Replacements in a nanobody designed against pyruvate carboxylase subunit B

Target, pyruvate carboxylase subunit B (possibly a single domain of it): MTKENGNEIAVKSTMPGIIIKIMVKVGEKVNEGDVTAILESMKMENDVKSPISGKVTRIFVKEDDTVNLDDILMIIKS

Starting nanobody, numbered sequentially along the chain: EVQLVESGGGLVQAGGSLRLSCVASGITVSTSALAWYRQPPGNERDWVATIHGDKTYYADSVKGRFTVSRDNAKNTLYLQMNSLEPEDTATYYCWDYDNPIWGQGTLVTVSS

Predicted complex (target, then binder):
């Protein structure tokens, strides 16, 4: 176990939908509960929040992408 | 208890190929969000590739050269590495985003 590298945590979609907006950038520090993306599902906007505090290291999706339940949206290094 | 065991590393000349294996227990590889990471000597661990469902993602430095795949019957994740370069030298780790435990890894050394 390497404590210096931290853990890599996925922010996953909680429902099928369309990515309306990405609220964060690669390299940005976020806190647990910060809104990272906005997802449209059934004509309603839903916030996708960071499950942990850390730094955004990768974003796999862009605006207008269709996502399914549990699709990985981005990675937070804690 | 989740356990991920990496193997398949070794010494290879630049331009060569290797396939790494990650045998899993305590999770089901076919449905898990899994990744390969690597740690070059003296450096931080870097992301290599991610696989979840029918989607795969690769770091720019390995696109077109590395391929992640699974064998569900053996509950094993693979990393096929082609056109290896000395900068690919690192200890390679598999990772489960839902069970944050790093294994011992497998060393790949690429000589020029």
């Amino acid at each position: 176990m390497t404590k210096e590298n931290g853990n890599e945590i996925a922010v996953k979609s909680t429902m099928p939908g369309i990515i309306i907006k990405i609220m964060v950038k690669v390299g940005e520090k976020v806190n647990e509960g910060d809104v990272t993306a906005i997802l449209e599902s059934m004509k309603m906007e839903n916030d996708v929040k960071s499950p942990i505090s850390g730094k955004v290291t990768r974003i796999f999706v862009k605006e207008d992408d269709t996502v399914n339940l549990d699709d990985i949206l981005m990675i937070i290094k804690s | 208890e989740v356990q991920l065991v990496e193997s398949g590393g070794g010494l290879v000349q630049a331009g060569g190929s290797l396939r790494l294996s990650c045998v899993a227990s305590g999770i089901t590889v076919s449905t898990s969000a899994l990744a390969w990471y690597r740690q070059p000597p003296g450096n931080e661990r870097d992301w290599v590739a991610t696989i979840h469902g029918d989607k795969t993602y690769y770091a720019d430095s390995v696109k077109g050269r590395f391929t992640v795949s699974r064998d569900n019957a053996k509950n094993t994740l693979y990393l096929q590495m082609n056109s290896l370069e000395p900068e690919d030298t690192a200890t390679y780790y598999c990772w489960d985003y839902d069970n944050p435990i790093w294994g011992q890894g497998t060393l790949v050394t690429v000589s020029s």

All structures and binding effects here were computed, and only experiments could confirm them.

The first mutant carried W95S in CDR3 of the binder, where the tryptophan had packed on target N7 and E8 and hydrogen-bonded to the E8 backbone. Predicted affinity fell sharply relative to the parent sequence. S95 kept no steady contact. Binder I101 reached target M1, but binder E44 lost its salt bridge to target K77 and binder W102 left target E8. The large indole probably served as an anchor that also steadied other contacts.

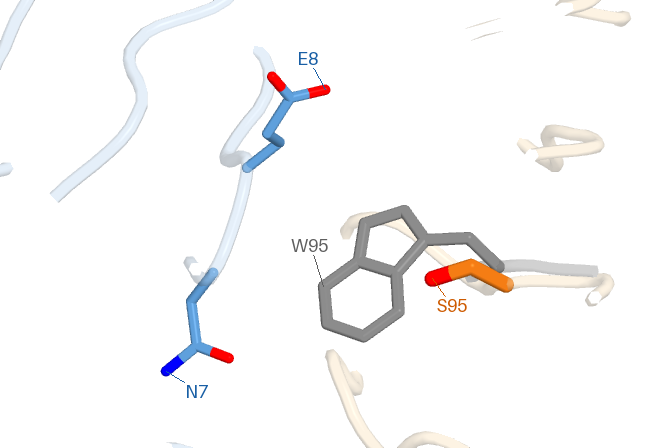
W95S beside target N7 and E8, with the old side chain gray, the new one orange and the target residues blue. These views use one predicted model apiece and draw its polar contacts as dashes; some don't hold up in repeat predictions, and the text doesn't count them.

T50S removed a methyl group from a binder CDR2 residue that had rested on target F60. Computed affinity decreased compared with the parent sequence. The serine only grazed F60, suggesting that the methyl had supplied useful nonpolar contact with the ring.

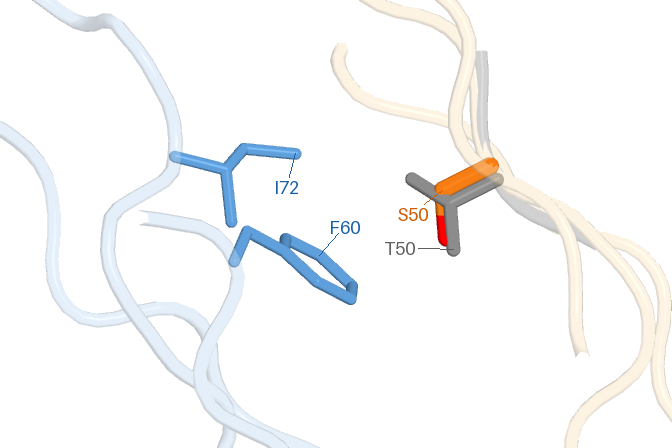
T50S with target F60 and I72.

Y97Q replaced a binder CDR3 tyrosine that had lain against target E8, I9, A10, I72 and I75. Predicted binding deteriorated badly. No reliable pose emerged, so there were no new contacts to explain the result. A flexible polar amide may have been a poor occupant of this largely nonpolar patch.

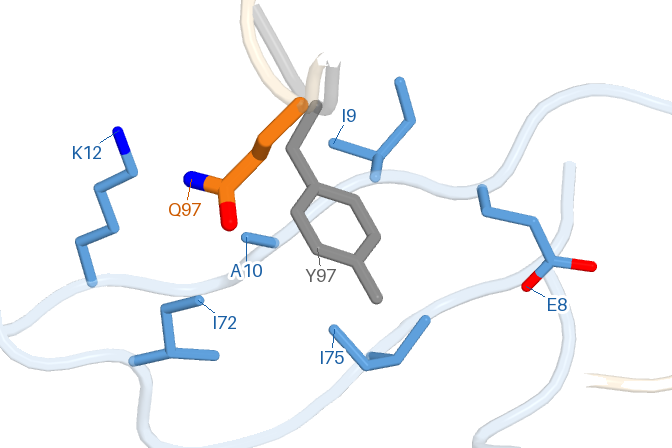
Y97Q laid onto the parent's pose, with target E8, I9, A10, K12, I72 and I75.

A33M and H52N were made together. In the binder, A33 of CDR1 had touched target I72, while H52 of CDR2 had packed on target D70 and I72 and hydrogen-bonded to the D70 backbone. Versus the parent sequence, this mutant was predicted to be a much weaker binder. It could not be placed confidently on the target, and the effects of lengthening one side chain and shrinking the other could not be separated.

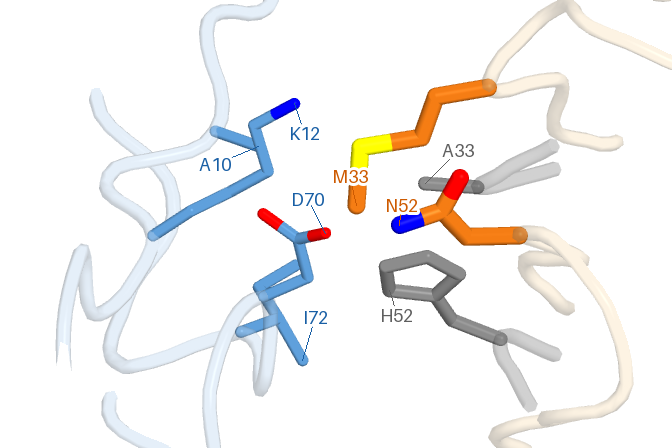
A33M and H52N with target A10, K12, D70 and I72.

Another pair, A33Q and Y97L, changed the binder alanine on target I72 and the tyrosine spanning target E8 to A10, I72 and I75. Introducing them brought a steep decline in predicted binding. The pose was again uncertain. Both replacements altered what faced I72, and either could have spoiled the fit.

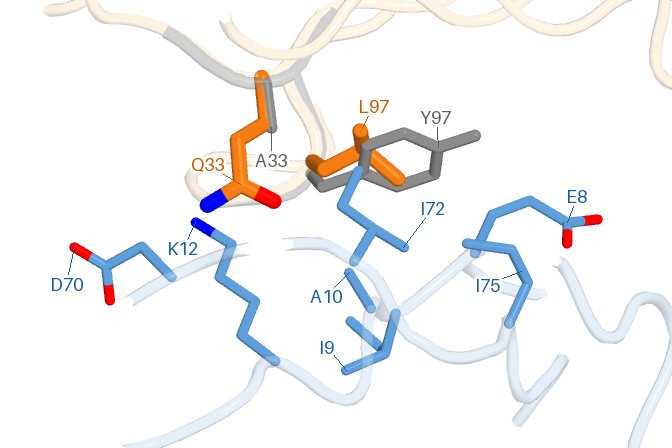
A33Q and Y97L laid onto the parent's pose, with target residues including A10, I72 and I75.

Y57M exchanged the binder CDR2 tyrosine lying on target F60 for a flexible nonpolar chain. In the model, the mutant underperformed the parent sequence. M57 still packed on F60, but binder T50 no longer did. A flat aromatic ring may have supported the packing around the phenylalanine better than methionine could.

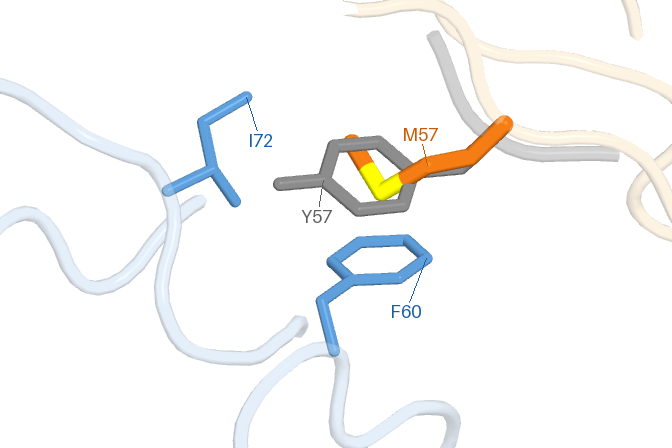
Y57M with target F60 and I72.

P100V replaced a binder CDR3 proline that had contacted target N7. Predicted affinity stayed about level, and the parent sequence was kept. The valine touched both N7 and I9 of the target, while binder A33 lost contact with target I72. The gain and loss may have cancelled, and the proline ring did not appear essential.

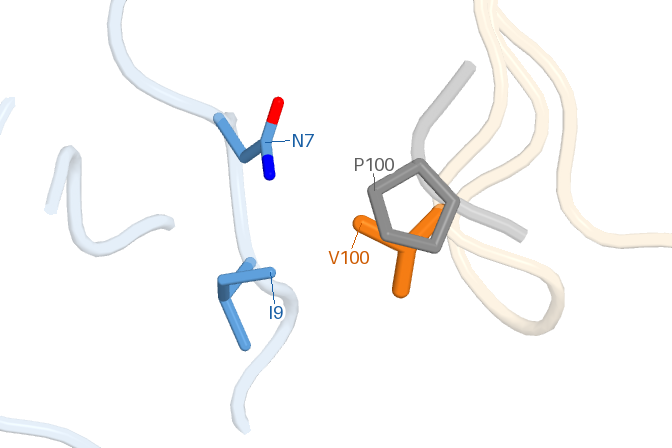
P100V with target N7 and I9.

Y57L put a branched aliphatic side chain in place of the binder tyrosine on target F60. Computed affinity decreased relative to the parent sequence. Leucine maintained the F60 contact, but binder H52 stopped packing on target I72. Taken with Y57M, this suggested that hydrophobicity alone could not substitute for a broad aromatic face.

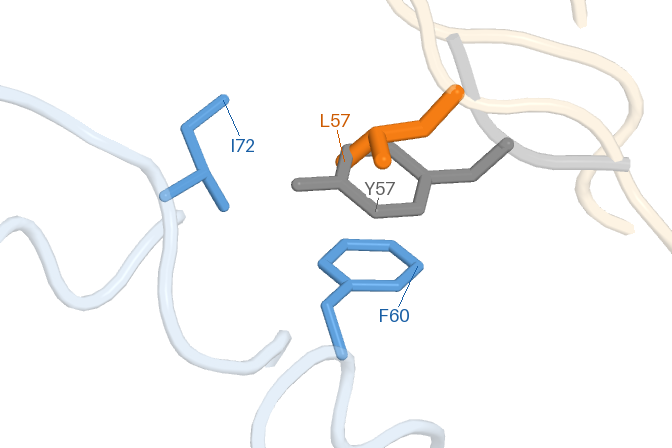
Y57L with target F60 and I72.

Y57E and Y97P together removed two binder tyrosines, one from target F60 and the other from target E8 to A10, I72 and I75. Predicted binding deteriorated severely, and no dependable pose was found. A charge beside the phenylalanine or a proline constraining the CDR3 backbone could each have been harmful, but the pair did not distinguish them.

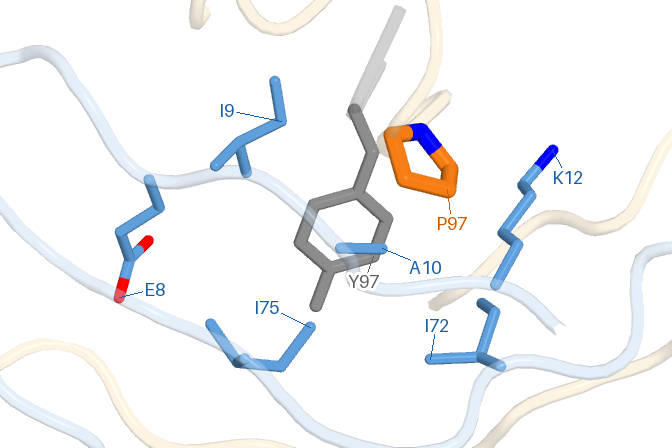
The Y97P replacement of this pair, with target E8, I9, A10, K12, I72 and I75.

Y97M, made alone, offered a nonpolar chain to the patch that the binder tyrosine had covered, target E8 to A10, I72 and I75. This mutant was expected to bind far more weakly than the parent sequence. Without a trustworthy pose, the cause remained unclear. Simply matching the patch's nonpolar character was apparently not enough.

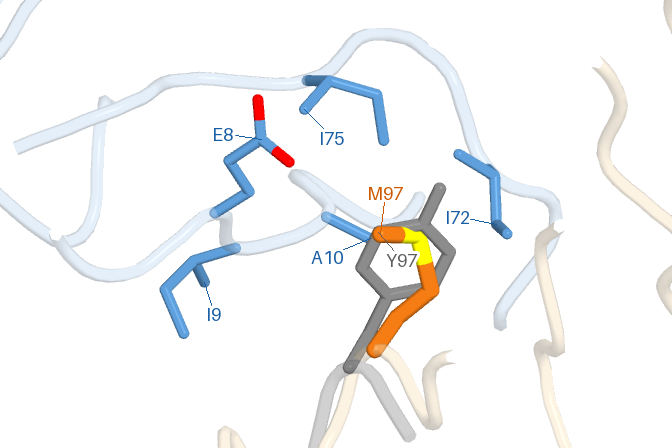
Y97M with target E8, I9, A10, I72 and I75.

T50W and W95L enlarged the binder residue on target F60 and shrank the one that had held target N7 and E8. The pair brought a decline in predicted binding. The pose shifted, with W50 packing on target F60 and I72 while L95 hardly reached target E8. Binder R45 and D46 gained salt bridges to target E4 and R58, respectively. Binder P100 traded packing on target N7 for a backbone hydrogen bond with target G6, and binder H52 left target I72. Loss of the tryptophan anchor would fit the W95S result, although T50W may also have contributed.

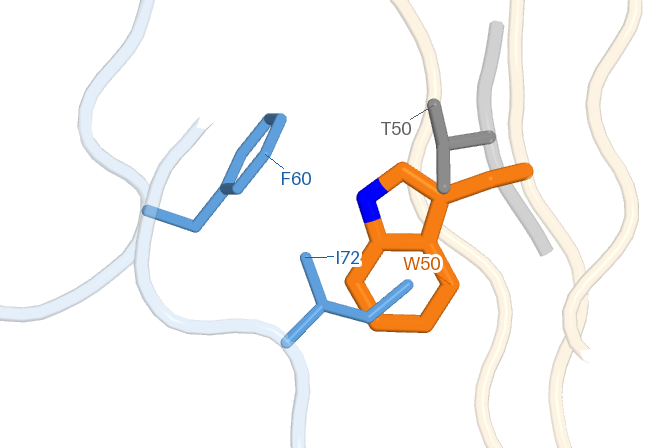
The T50W replacement of this pair, with target F60 and I72.

H52Q and Y57W both lay in binder CDR2. The histidine had bonded to the backbone of target D70 and packed on D70 and I72, and the tyrosine had rested on target F60. In the model, the mutant outperformed the parent sequence, and both replacements were carried forward in the new parent. Q52 hydrogen-bonded to the backbone of both D70 and I72 and packed on target D71 and I72, while W57 kept the F60 contact. Glutamine's amide can donate and accept hydrogen bonds, which may have suited this loop, and the indole offered a wider aromatic face. Neither replacement could be credited alone.

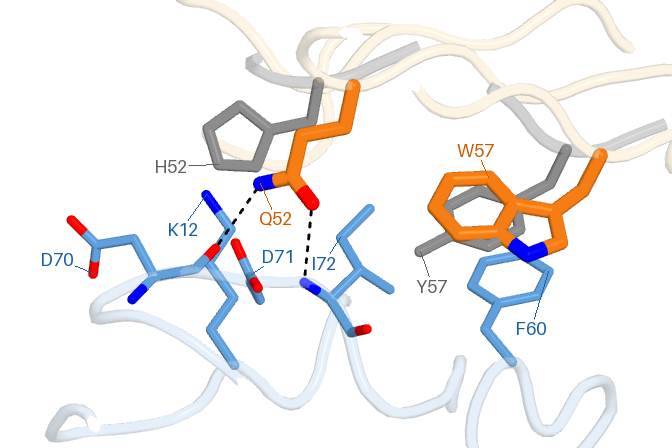
H52Q and Y57W with target K12, F60, D70, D71 and I72.

D98Q neutralized a binder CDR3 aspartate that had formed a salt bridge with target K12. Predicted affinity fell relative to the new parent sequence. Q98 still hydrogen-bonded to the lysine, but the charge pairing was gone, as was a hydrogen bond from binder W102 to target N7. The negative charge probably mattered beyond its ability to accept a hydrogen bond.

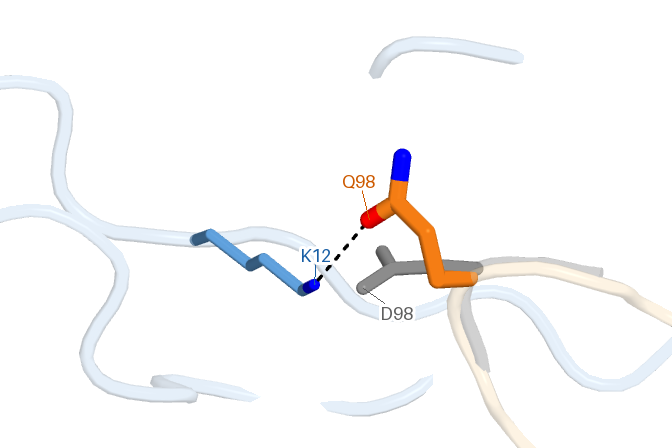
D98Q with target K12.

T50D placed a carboxylate where the binder threonine had packed on target F60. Computed affinity dropped far below that of the parent sequence. D50 formed a salt bridge with target R58, which also gained hydrogen bonds with binder Y37 and Y97, while binder Q52 lost its bond to the backbone of target D70. The new polar contacts probably could not repay the lost packing and the cost of removing water from a charge beside F60.

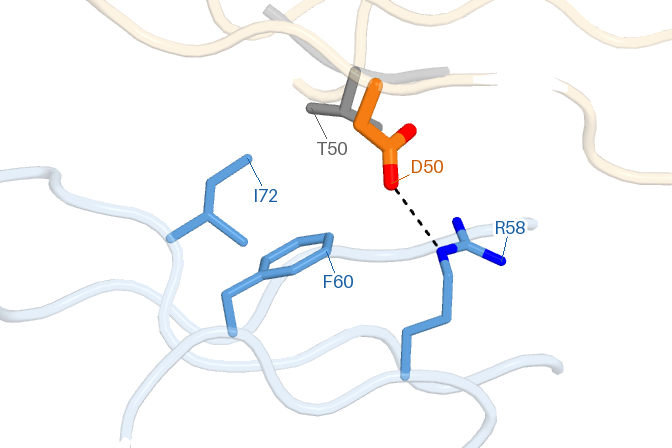
T50D with target R58, F60 and I72.

A33M was then made on its own, lengthening the binder alanine that had touched target I72. Predicted binding deteriorated. The methionine kept that contact and also reached target K12, so lost packing did not explain the result. The longer chain may have crowded a space better suited to a methyl group.

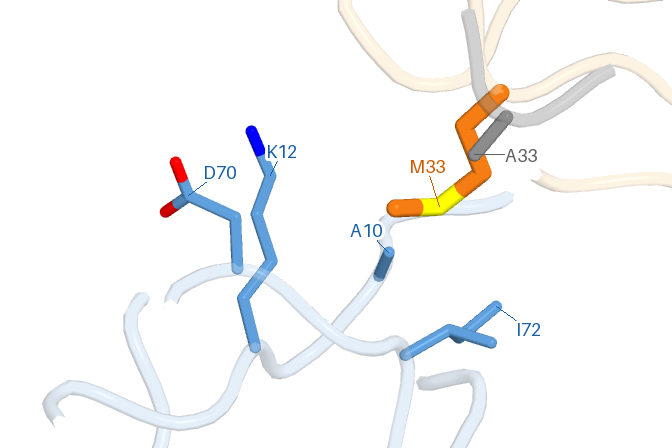
A33M with target A10, K12, D70 and I72.

K55N replaced a binder CDR2 lysine that had formed a salt bridge with target D71 in the starting design but only brushed it in the parent sequence. The mutant was predicted to bind about as well as the parent, which was retained. N55 made no lasting contact, and there had probably been little interaction left to lose.

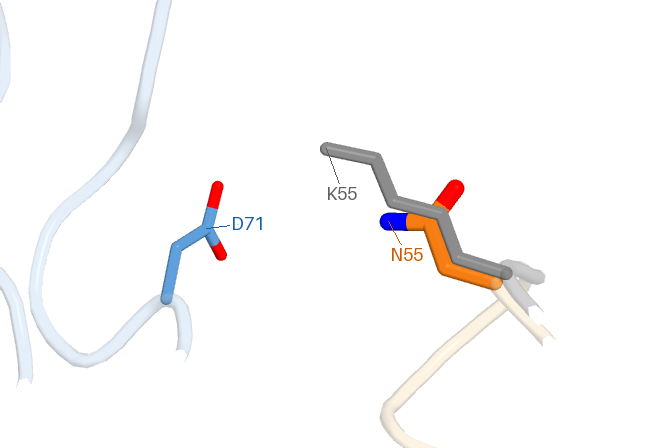
K55N with target D71.

A33L and Q52L put leucines in place of the binder alanine on target I72 and the glutamine bonded to the backbone of target D70 and I72. A large decline in predicted binding followed. L33 packed on target K12 instead of I72, and L52 merely packed on D70. Binder W47, K55 and Y97 gained packing on target I75, D71 and I9, respectively, but binder T50 left target F60 and binder W102 lost its bond to target N7. Leucine's side chain cannot form glutamine's hydrogen bonds, and bulk at position 33 may have added to the cost.

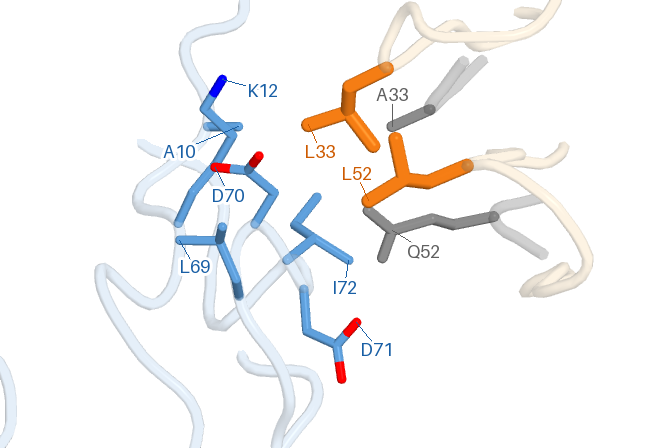
A33L and Q52L with target A10, K12, L69, D70, D71 and I72.

Q52Y and Y97F replaced the binder glutamine bonded to the backbone of target D70 and I72 and removed the hydroxyl from the tyrosine on target E8, A10, I72 and I75. In the model, the mutant fell far short of the parent sequence. No credible pose was obtained. A bulky ring at position 52 might have disrupted the backbone bonds, but an effect of the missing hydroxyl could not be excluded.

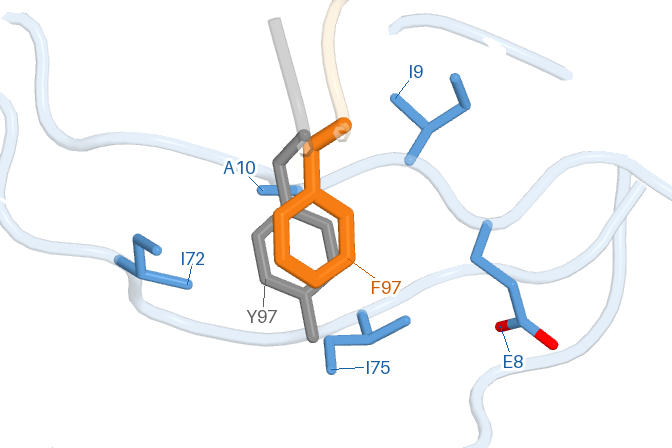
The Y97F replacement of this pair, with target E8, I9, A10, I72 and I75.

Y97S cut back the binder tyrosine on target E8, A10, I72 and I75 to a small polar side chain. Predicted affinity rose, and the mutant became the parent sequence. The pose shifted: S97 hydrogen-bonded to target K12, binder W95 gained packing on target I72 and I75, and binder I101 reached target K3. Serine probably left room for the tryptophan to take over the nonpolar patch, which the longer glutamine and methionine may not have allowed. Those had been tried before the CDR2 replacements, however, so the background could also have mattered.

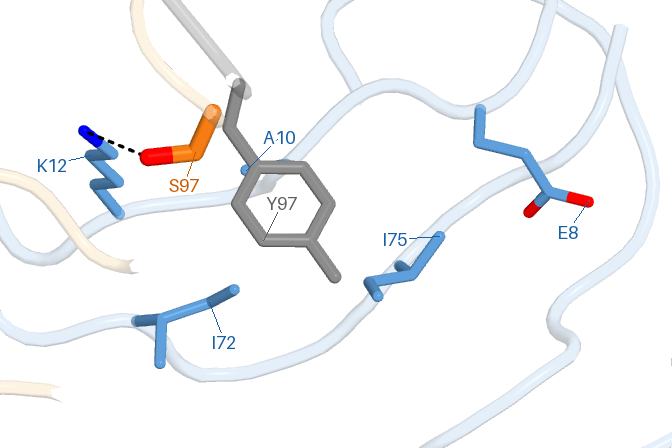
Y97S with target E8, A10, K12, I72 and I75.

The best design overall carried H52Q, Y57W and Y97S. It had a confidently modelled interface and was predicted to bind far better than the starting nanobody.

Final sequence: EVQLVESGGGLVQAGGSLRLSCVASGITVSTSALAWYRQPPGNERDWVATIQGDKTWYADSVKGRFTVSRDNAKNTLYLQMNSLEPEDTATYYCWDSDNPIWGQGTLVTVSS

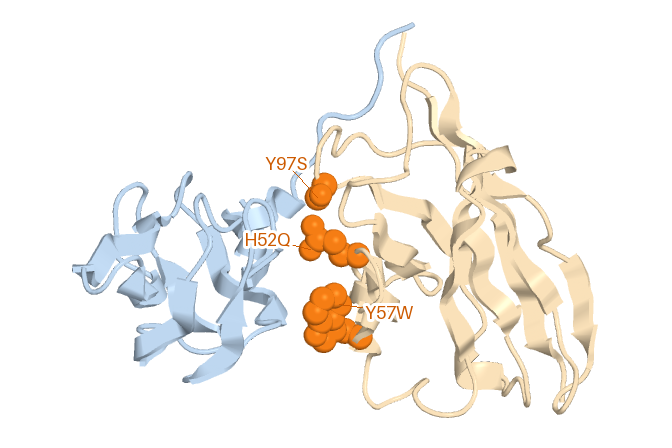
The final complex, with the target pale blue, the binder pale orange and the side chains that differ from the start as orange spheres.

On this target, the predictions favored large aromatic side chains on two patches. Binder W95 covered target E8, A10, I72 and I75 and bonded to the E8 backbone. Binder W57 lay on target F60 and I72, with binder W47 and T50 also packing on F60. Beside these, the preferred residues were a small alanine at binder position 33, a glutamine at 52 to bond with the backbone of target D70 and I72, and a serine at 97 and an aspartate at 98 to engage target K12. Binder framework residues Y37, E44, R45 and W102 added contacts with target E8, K77, E4 and N7, respectively, but were never varied. Binder positions 55 and 100 each tolerated the one replacement tried.

The predictions argued against shrinking binder W95, putting aliphatic chains at 57, serine or aspartate at 50, or bulk at 33, and neutralizing D98. At 97 they disfavored glutamine and methionine and preferred serine even to the well-packed tyrosine. Added contacts were of little predicted value when they came at the expense of packing on target F60 or the hydrogen bonds to the target backbone at D70 and I72.